Fitting a helical minibinder to a TrpR-like protein

A protein surface that sets arginines near aromatic and aliphatic side chains poses a problem of balance. Its charged groups give up water reluctantly unless a partner compensates them, while its nonpolar groups are best covered by something of matching shape. The bacterial TrpR-like protein offered such a surface to an 80-residue minibinder.

Target sequence: MVKIGKKEKNGELYKAILQLKDEQECYDFFQDLCTVSELRSMEQRFEVASLLDDGMIYNDILERTGASSATISRVNRSLSYGTGAYEKLFRRIKRKQDDEPV

Starting binder: SIIDEIRAIIAELEIIIASLAKAVKAQEAIVEALEAAGGDGNEDEISKNLKILDGLETPFDEKAFQLKVNQEELERRLNQ

Structure prediction before any mutation:
């Protein structure tokens, strides 16, 4: 998905993202980088991906998120047939939750 | 039967999706070739073809949604 119609990744952006210290810095950075529409779309796509990873069926995701049917299907394609980044990230998040009481 | 009807819908959607996938793949190849050629003058042509690609991907993803919903319903009925 990300590779289609785009050049190779720009390393400077990703290096900068790795310097963000906390959630507020991430939010501020993406808020400045993106239009409001772009930011909301990215947040929605991530929510859809998380619900798919949890095993929620398509129609329930549609009702909960208000994402379009095309968006839900597209995100599932990325989750299932993309780079594997979603799977790796969700596993890290869930391992930290299991390892951290309270 | 309802199961037979759902299977027929799935089969029809798979045909439509295969046709759309072929069109998407062909358009992806066009964009990839334009990007590989590089050059300062290609950006407008790349943008035009990315818009065409988006116009193909949207109906593809919509049909994929419909397919998945019908597959989920079929599984539910077979597992009752």
């Amino acid at each position: 998905m990300v590779k289609i119609g785009k050049k190779e990744k720009n390393g400077e952006l990703y290096k900068a993202i790795l310097q963000l210290k906390d959630e507020q810095e991430c939010y501020d950075f993406f808020q400045d980088l993106c239009t409001v529409s772009e930011l909301r779309s990215m947040e929605q796509r991530f929510e859809v991906a998380s619900l798919l990873d949890d095993g929620m069926i398509y129609n329930d995701i549609l009702e909960r998120t208000g994402a379009s049917s095309a968006t839900i299907s597209r995100v599932n394609r990325s989750l299932s047939y993309g780079t594997g980044a979603y799977e790796k990230l969700f596993r890290r998040i869930k391992r930290k939750q299991d390892d951290e009481p309270v | 039967s309802i199961i037979d009807e759902i299977r027929a819908i799935i089969a029809e959607l798979e045909i439509i999706i295969a046709s759309l996938a072929k069109a998407v793949k062909a358009q992806e190849a066009i964009v990839e070739a334009l990007e590989a050629a590089g050059g300062d003058g290609n950006e407008d042509e790349i943008s035009k073809n990315l818009k065409i690609l988006d116009g193909l991907e949207t109906p593809f993803d919509e049909k994929a949604f419909q397919l998945k919903v019908n597959q989920e319903e079929l599984e539910r009925r077979l597992n009752q």

All structures and binding outcomes here were predicted, with no affinity measurements behind them. Each design was made from the running best, initially the starting binder, and compared with it. Substitutions were carried forward only where stated.

The first design carried E75→A, replacing a glutamate on the binder's second helix that had no lasting contact with the target. The substitution was predicted to be neutral. Alanine made no lasting contact either, suggesting that this position lay outside the interface.

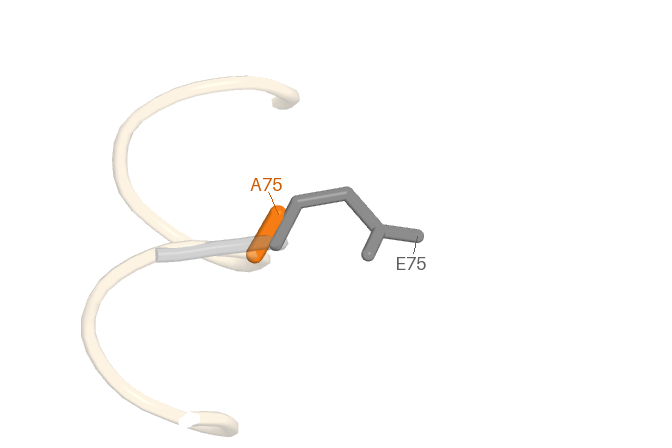
Binder substitution E75→A is shown with the old side chain in gray and the new in orange; target residues, blue in close-ups, are too distant to appear. In every panel, a dashed line is a polar contact in that particular model; the discussion ignores those that don't recur across predictions.

E35→H and V69→F were made together. On the binder's first helix, E35 had grazed target G5, while V69, on the second, had rested against target N59. Predicted affinity was lower, and no reliable bound arrangement emerged. Phenylalanine may have been too bulky for the space beside N59, but the effects of the substitutions could not be separated.

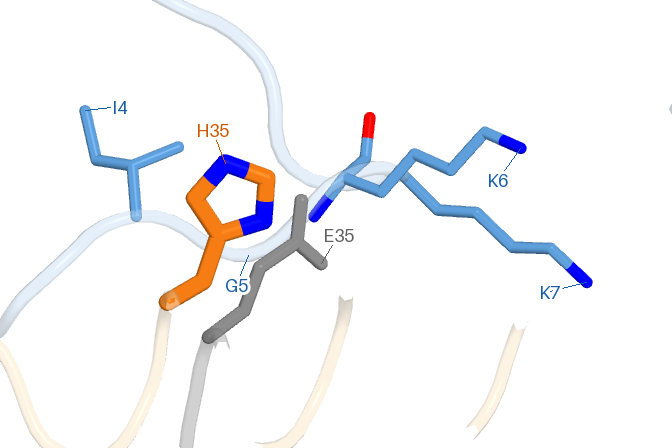
Binder substitution E35→H is shown with target I4, G5, K6 and K7.

D61→V replaced a second-helix aspartate that formed salt bridges with target R74 and R77, lay against A70 and R74, and made a backbone hydrogen bond to S73. The design underperformed severely in silico and could not be placed on the target with confidence. Valine cannot pair with a guanidinium group, so the arginines probably lost an important source of charge compensation.

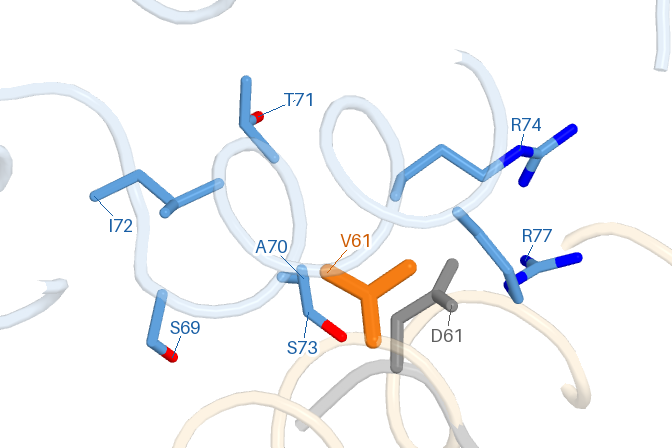
Binder substitution D61→V is overlaid on the earlier pose, with target residues including A70, S73, R74 and R77.

L50→M altered a second-helix leucine that had no persistent target partner. Predicted affinity was essentially unchanged. The binder shifted and methionine reached target I4, but binder E72 lost its hydrogen bond to the backbone of target Y58. The gain and the loss may have offset each other.

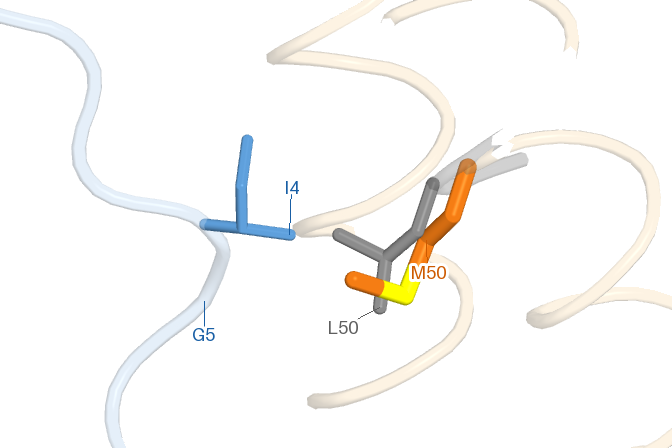
Binder substitution L50→M is shown with target I4 and G5.

V31→A shortened a first-helix side chain that was not in steady contact with the target. The substitution was predicted to be strongly deleterious, and the binding geometry became uncertain. No lost contact explained this, although valine may have supported the packing of the binder's own helices.

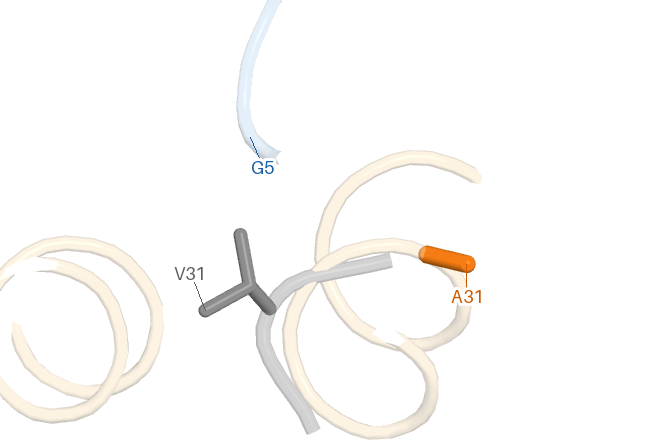
Binder substitution V31→A is overlaid on the earlier pose beside target G5.

S19→P replaced a first-helix serine that likewise had no stable contact with the target. Predicted affinity was much higher, and this design became the running best. Proline did not engage the target itself, but the pose shifted, and new salt bridges joined binder D54 to target R74 and binder E57 to target R77. Proline lacks an amide hydrogen and often bends or breaks a helix. Here such a distortion may have presented the binder's acidic residues more favorably to the arginines.

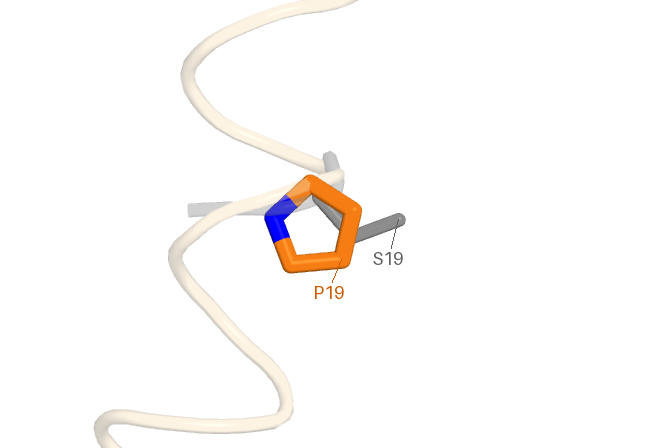
Binder substitution S19→P is shown with no target residue close enough to draw.

With P19 in place, V69→A trimmed the valine that lay against target N59. The design performed about as well in silico as the running best. Alanine only brushed target Y58 and N59, implying that close packing here contributed little.

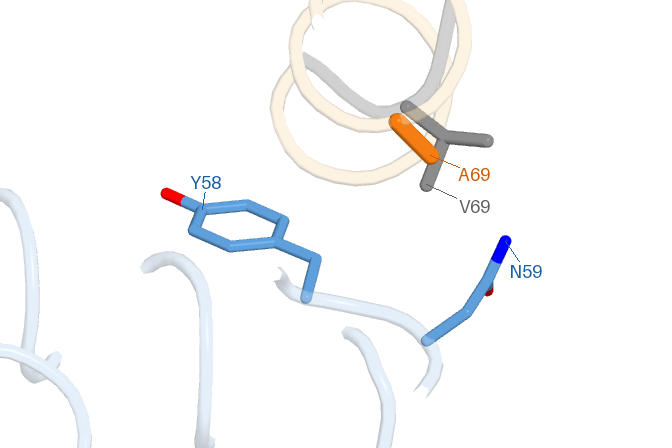
Binder substitution V69→A is shown with target Y58 and N59.

E35→R reversed the charge of a glutamate that now had no consistent target contact. The predicted effect was neutral. Arginine also found no regular partner, so the sign of the charge at this position seemed unimportant.

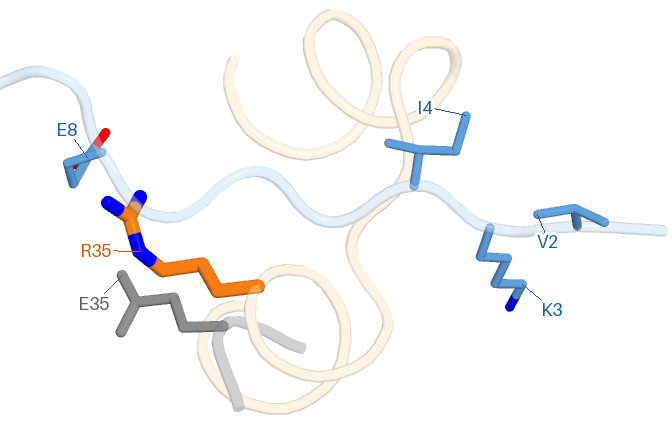
Binder substitution E35→R is shown with target V2, K3, I4 and E8.

Another design combined G39→Q, at a loop glycine without lasting target contact, and K68→D, at a second-helix lysine that leaned on target Y58. Predicted affinity was far lower, and no dependable complex was obtained. Aspartate lacks the long methylene chain that lysine can lay across an aromatic ring, while glutamine disfavors some loop conformations open to glycine. Either change, or both, could have been responsible.

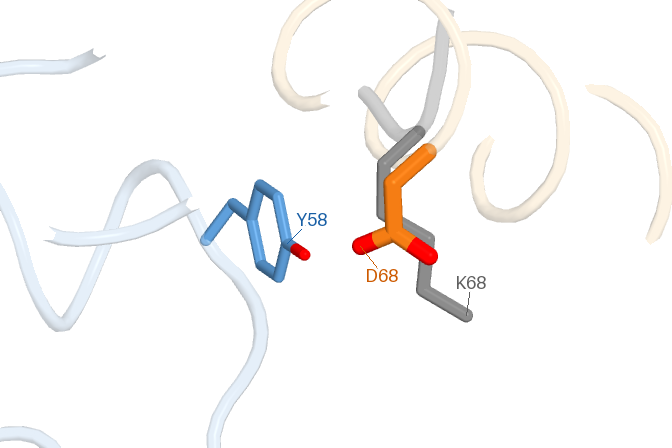
Binder substitution K68→D is overlaid on the earlier pose beside target Y58.

E57→Q put an amide in place of a second-helix carboxylate. The glutamate had rested against target R74 and formed salt bridges with R74 and R77. This design underperformed by a wide margin in silico. Glutamine kept only a glancing contact with R74. Because the side chains are nearly the same size, the result pointed to negative charge as the property that mattered.

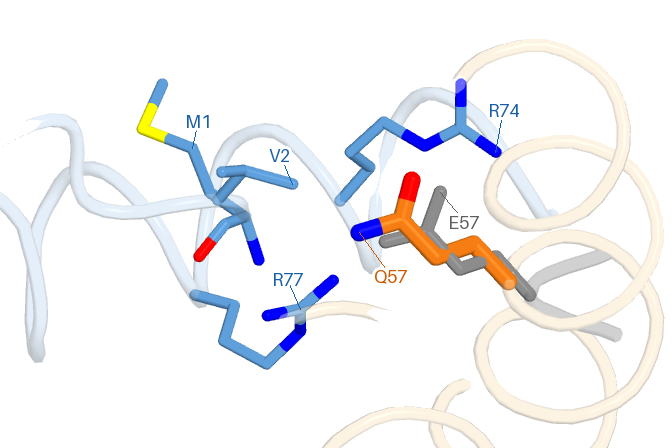
Binder substitution E57→Q is shown with target M1, V2, R74 and R77.

F60→W enlarged the second-helix ring that sat against target R77. The substitution was predicted to be deleterious. Tryptophan still met R77, but the salt bridges from binder D54 to target R74 and from binder E57 to R77 disappeared, as did the contact of binder F65 with target L62. The larger indole apparently kept its local partner at the expense of the surrounding fit.

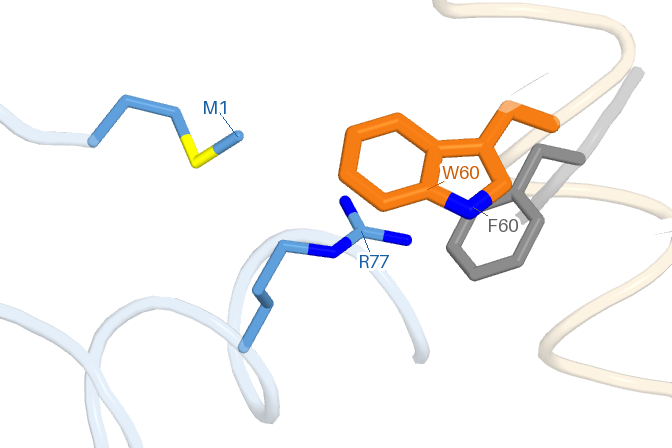
Binder substitution F60→W is shown with target M1 and R77.

F65→D replaced a second-helix phenylalanine nestled among target Y58, L62, S69 and I72. Predicted affinity was much lower, and the binder had no well-defined position on the target. A short, strongly hydrated carboxylate was probably a poor replacement for a ring covering this largely nonpolar patch.

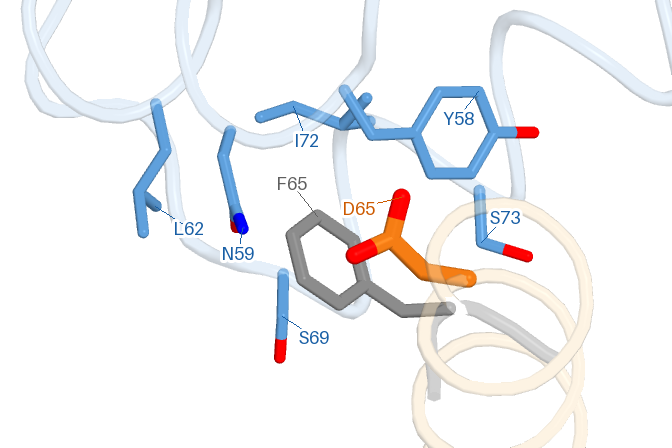
Binder substitution F65→D is overlaid on the earlier pose, with target residues including Y58, L62, S69 and I72.

E57→W and D61→I together exchanged acidic partners of target R74 and R77 for hydrophobic residues. The pair was predicted to be highly deleterious and gave no trustworthy pose. Their separate contributions were unknown, but the result agreed with the single substitutions at these positions, and nonpolar bulk seemed unable to stand in for ion pairing.

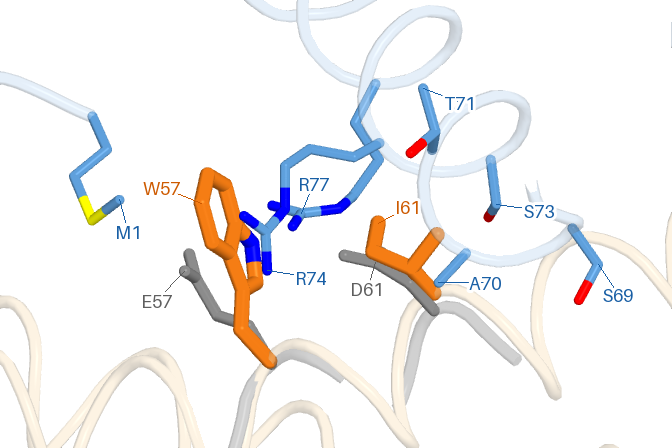
Binder substitutions E57→W and D61→I are overlaid on the earlier pose, with target residues including A70, S73, R74 and R77.

E28→W changed a first-helix glutamate that lightly touched target M1 and R77. The design underperformed in silico. Tryptophan established no steady contact, so the substitution may have given up a weak polar attraction without burying the new ring in return.

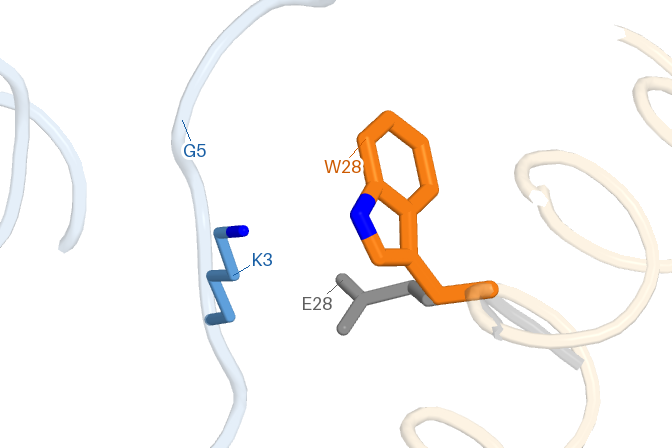
Binder substitution E28→W is shown with target K3 and G5, with the old binder overlaid on the new pose.

E35→L placed an aliphatic side chain where glutamate had no regular target partner. Predicted affinity was higher, and L35 joined P19 in the running best. Leucine showed no persistent contact in this model either, so the contacts did not explain the gain. Since arginine had been neutral, removal of the negative charge was unlikely to be enough, and leucine's nonpolar character may have mattered.

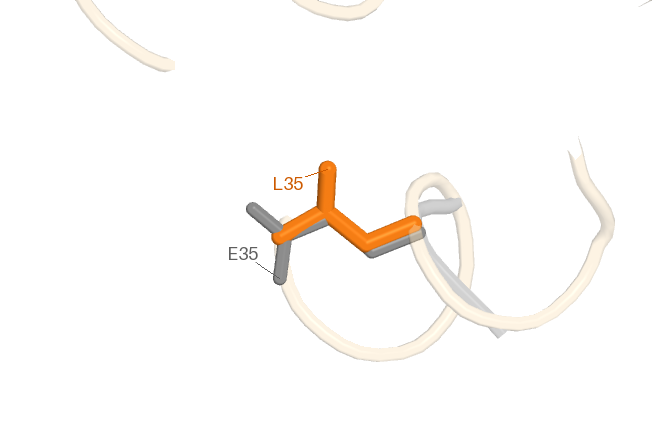
Binder substitution E35→L is shown with the old binder overlaid on the new pose and no target residue near enough to draw.

F60→Y was combined with V69→A. The phenylalanine had lain against target R77, and the valine against target Y58 and N59. This design outperformed the running best in silico, and both substitutions were kept. Tyrosine preserved the R77 contact, alanine only skimmed Y58 and N59, and binder D61 gained a hydrogen bond to target S73. The earlier neutrality of V69→A hinted that tyrosine, a polar ring smaller than tryptophan's, supplied the benefit, but F60→Y was never tested alone.

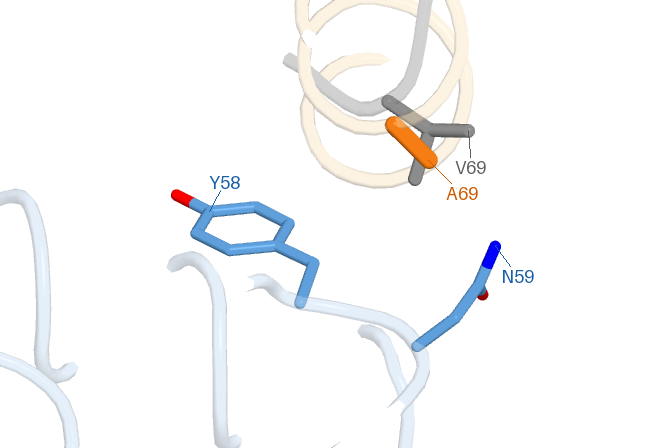
Binder substitution V69→A is shown with target Y58 and N59.

V31→I and E62→Y were introduced together. Binder V31 by now rested on target V2, while E62, on the second helix, grazed target S69 and A70. Predicted affinity was lower. Isoleucine retained the V2 contact and tyrosine settled against A70, but binder D61 lost both its hydrogen bond and its packing with target S73. Added bulk at either position may have eased the aspartate away from that serine.

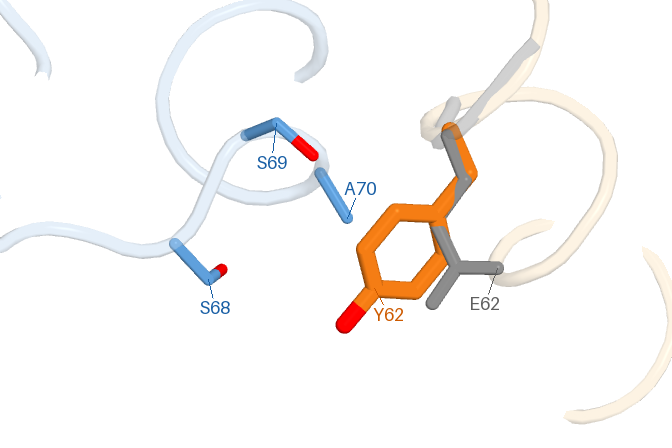
Binder substitution E62→Y is shown with target S68, S69 and A70.

D61→W was paired with A64→K on the second helix. The aspartate had fitted against target A70, S73 and R74, with a hydrogen bond to S73 and salt bridges to R74 and R77, while the alanine had just reached target Y58 and S73. The combination was predicted to be strongly deleterious. Tryptophan covered A70, S73, R74 and R77 and made a backbone hydrogen bond to S73, and lysine remained as marginal as alanine. However, the salt bridges of position 61 were gone, binder D54 lost its bridge to R74, and R77 lost its bridge to binder E57 and its packing with binder Y60. Broad contact apparently could not replace the charge network, although a lysine near the arginines may also have contributed.

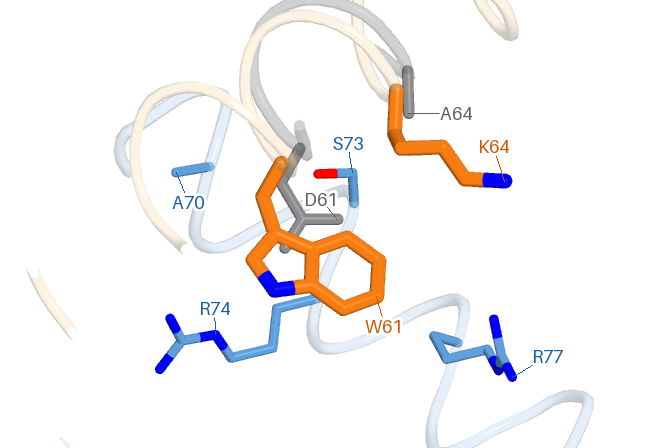
Binder substitutions D61→W and A64→K are shown with target A70, S73, R74 and R77.

The best design overall carried S19→P, E35→L, F60→Y and V69→A. Its predicted affinity was much higher than that of the starting binder, and its interface was modelled with confidence.

Final binder: SIIDEIRAIIAELEIIIAPLAKAVKAQEAIVEALLAAGGDGNEDEISKNLKILDGLETPYDEKAFQLKANQEELERRLNQ

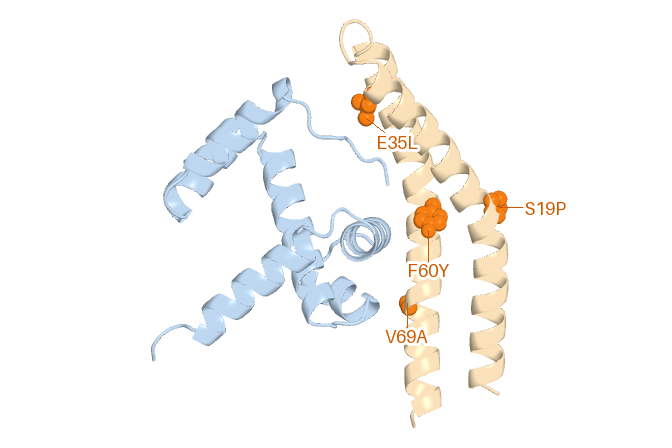
The final complex is shown with the target in pale blue, the binder in pale orange and the side chains that differ from the start as orange spheres.

The predictions favored a binder that met target R74 and R77 with a row of carboxylates, supplied by D54, E57 and D61 on the second helix. The evidence was strongest for E57 and D61, where every design that removed the charge fared much worse. Beside them, position 60 suited phenylalanine or tyrosine against R77, but not tryptophan. Farther along, the models favored a hydrophobic ring at binder position 65 against target Y58, L62, S69 and I72. Binder K68 lay on Y58, and binder E72 touched target I57 and hydrogen-bonded to the Y58 backbone, while alanine sufficed at binder position 69.

In the final model, the first helix held the target's amino-terminal segment. Binder E28, V31 and E32 surrounded target V2, with the glutamates hydrogen-bonding to the backbone at M1 and K3, and binder L35 rested against target I4 and made a backbone hydrogen bond to K7. On this helix the predictions favored valine at 31, leucine at 35 and proline at 19, which seemed to act indirectly. They argued against shrinking V31, placing tryptophan at 28, putting a carboxylate on the nonpolar patch, or trading the arginines' acidic partners for hydrophobic bulk.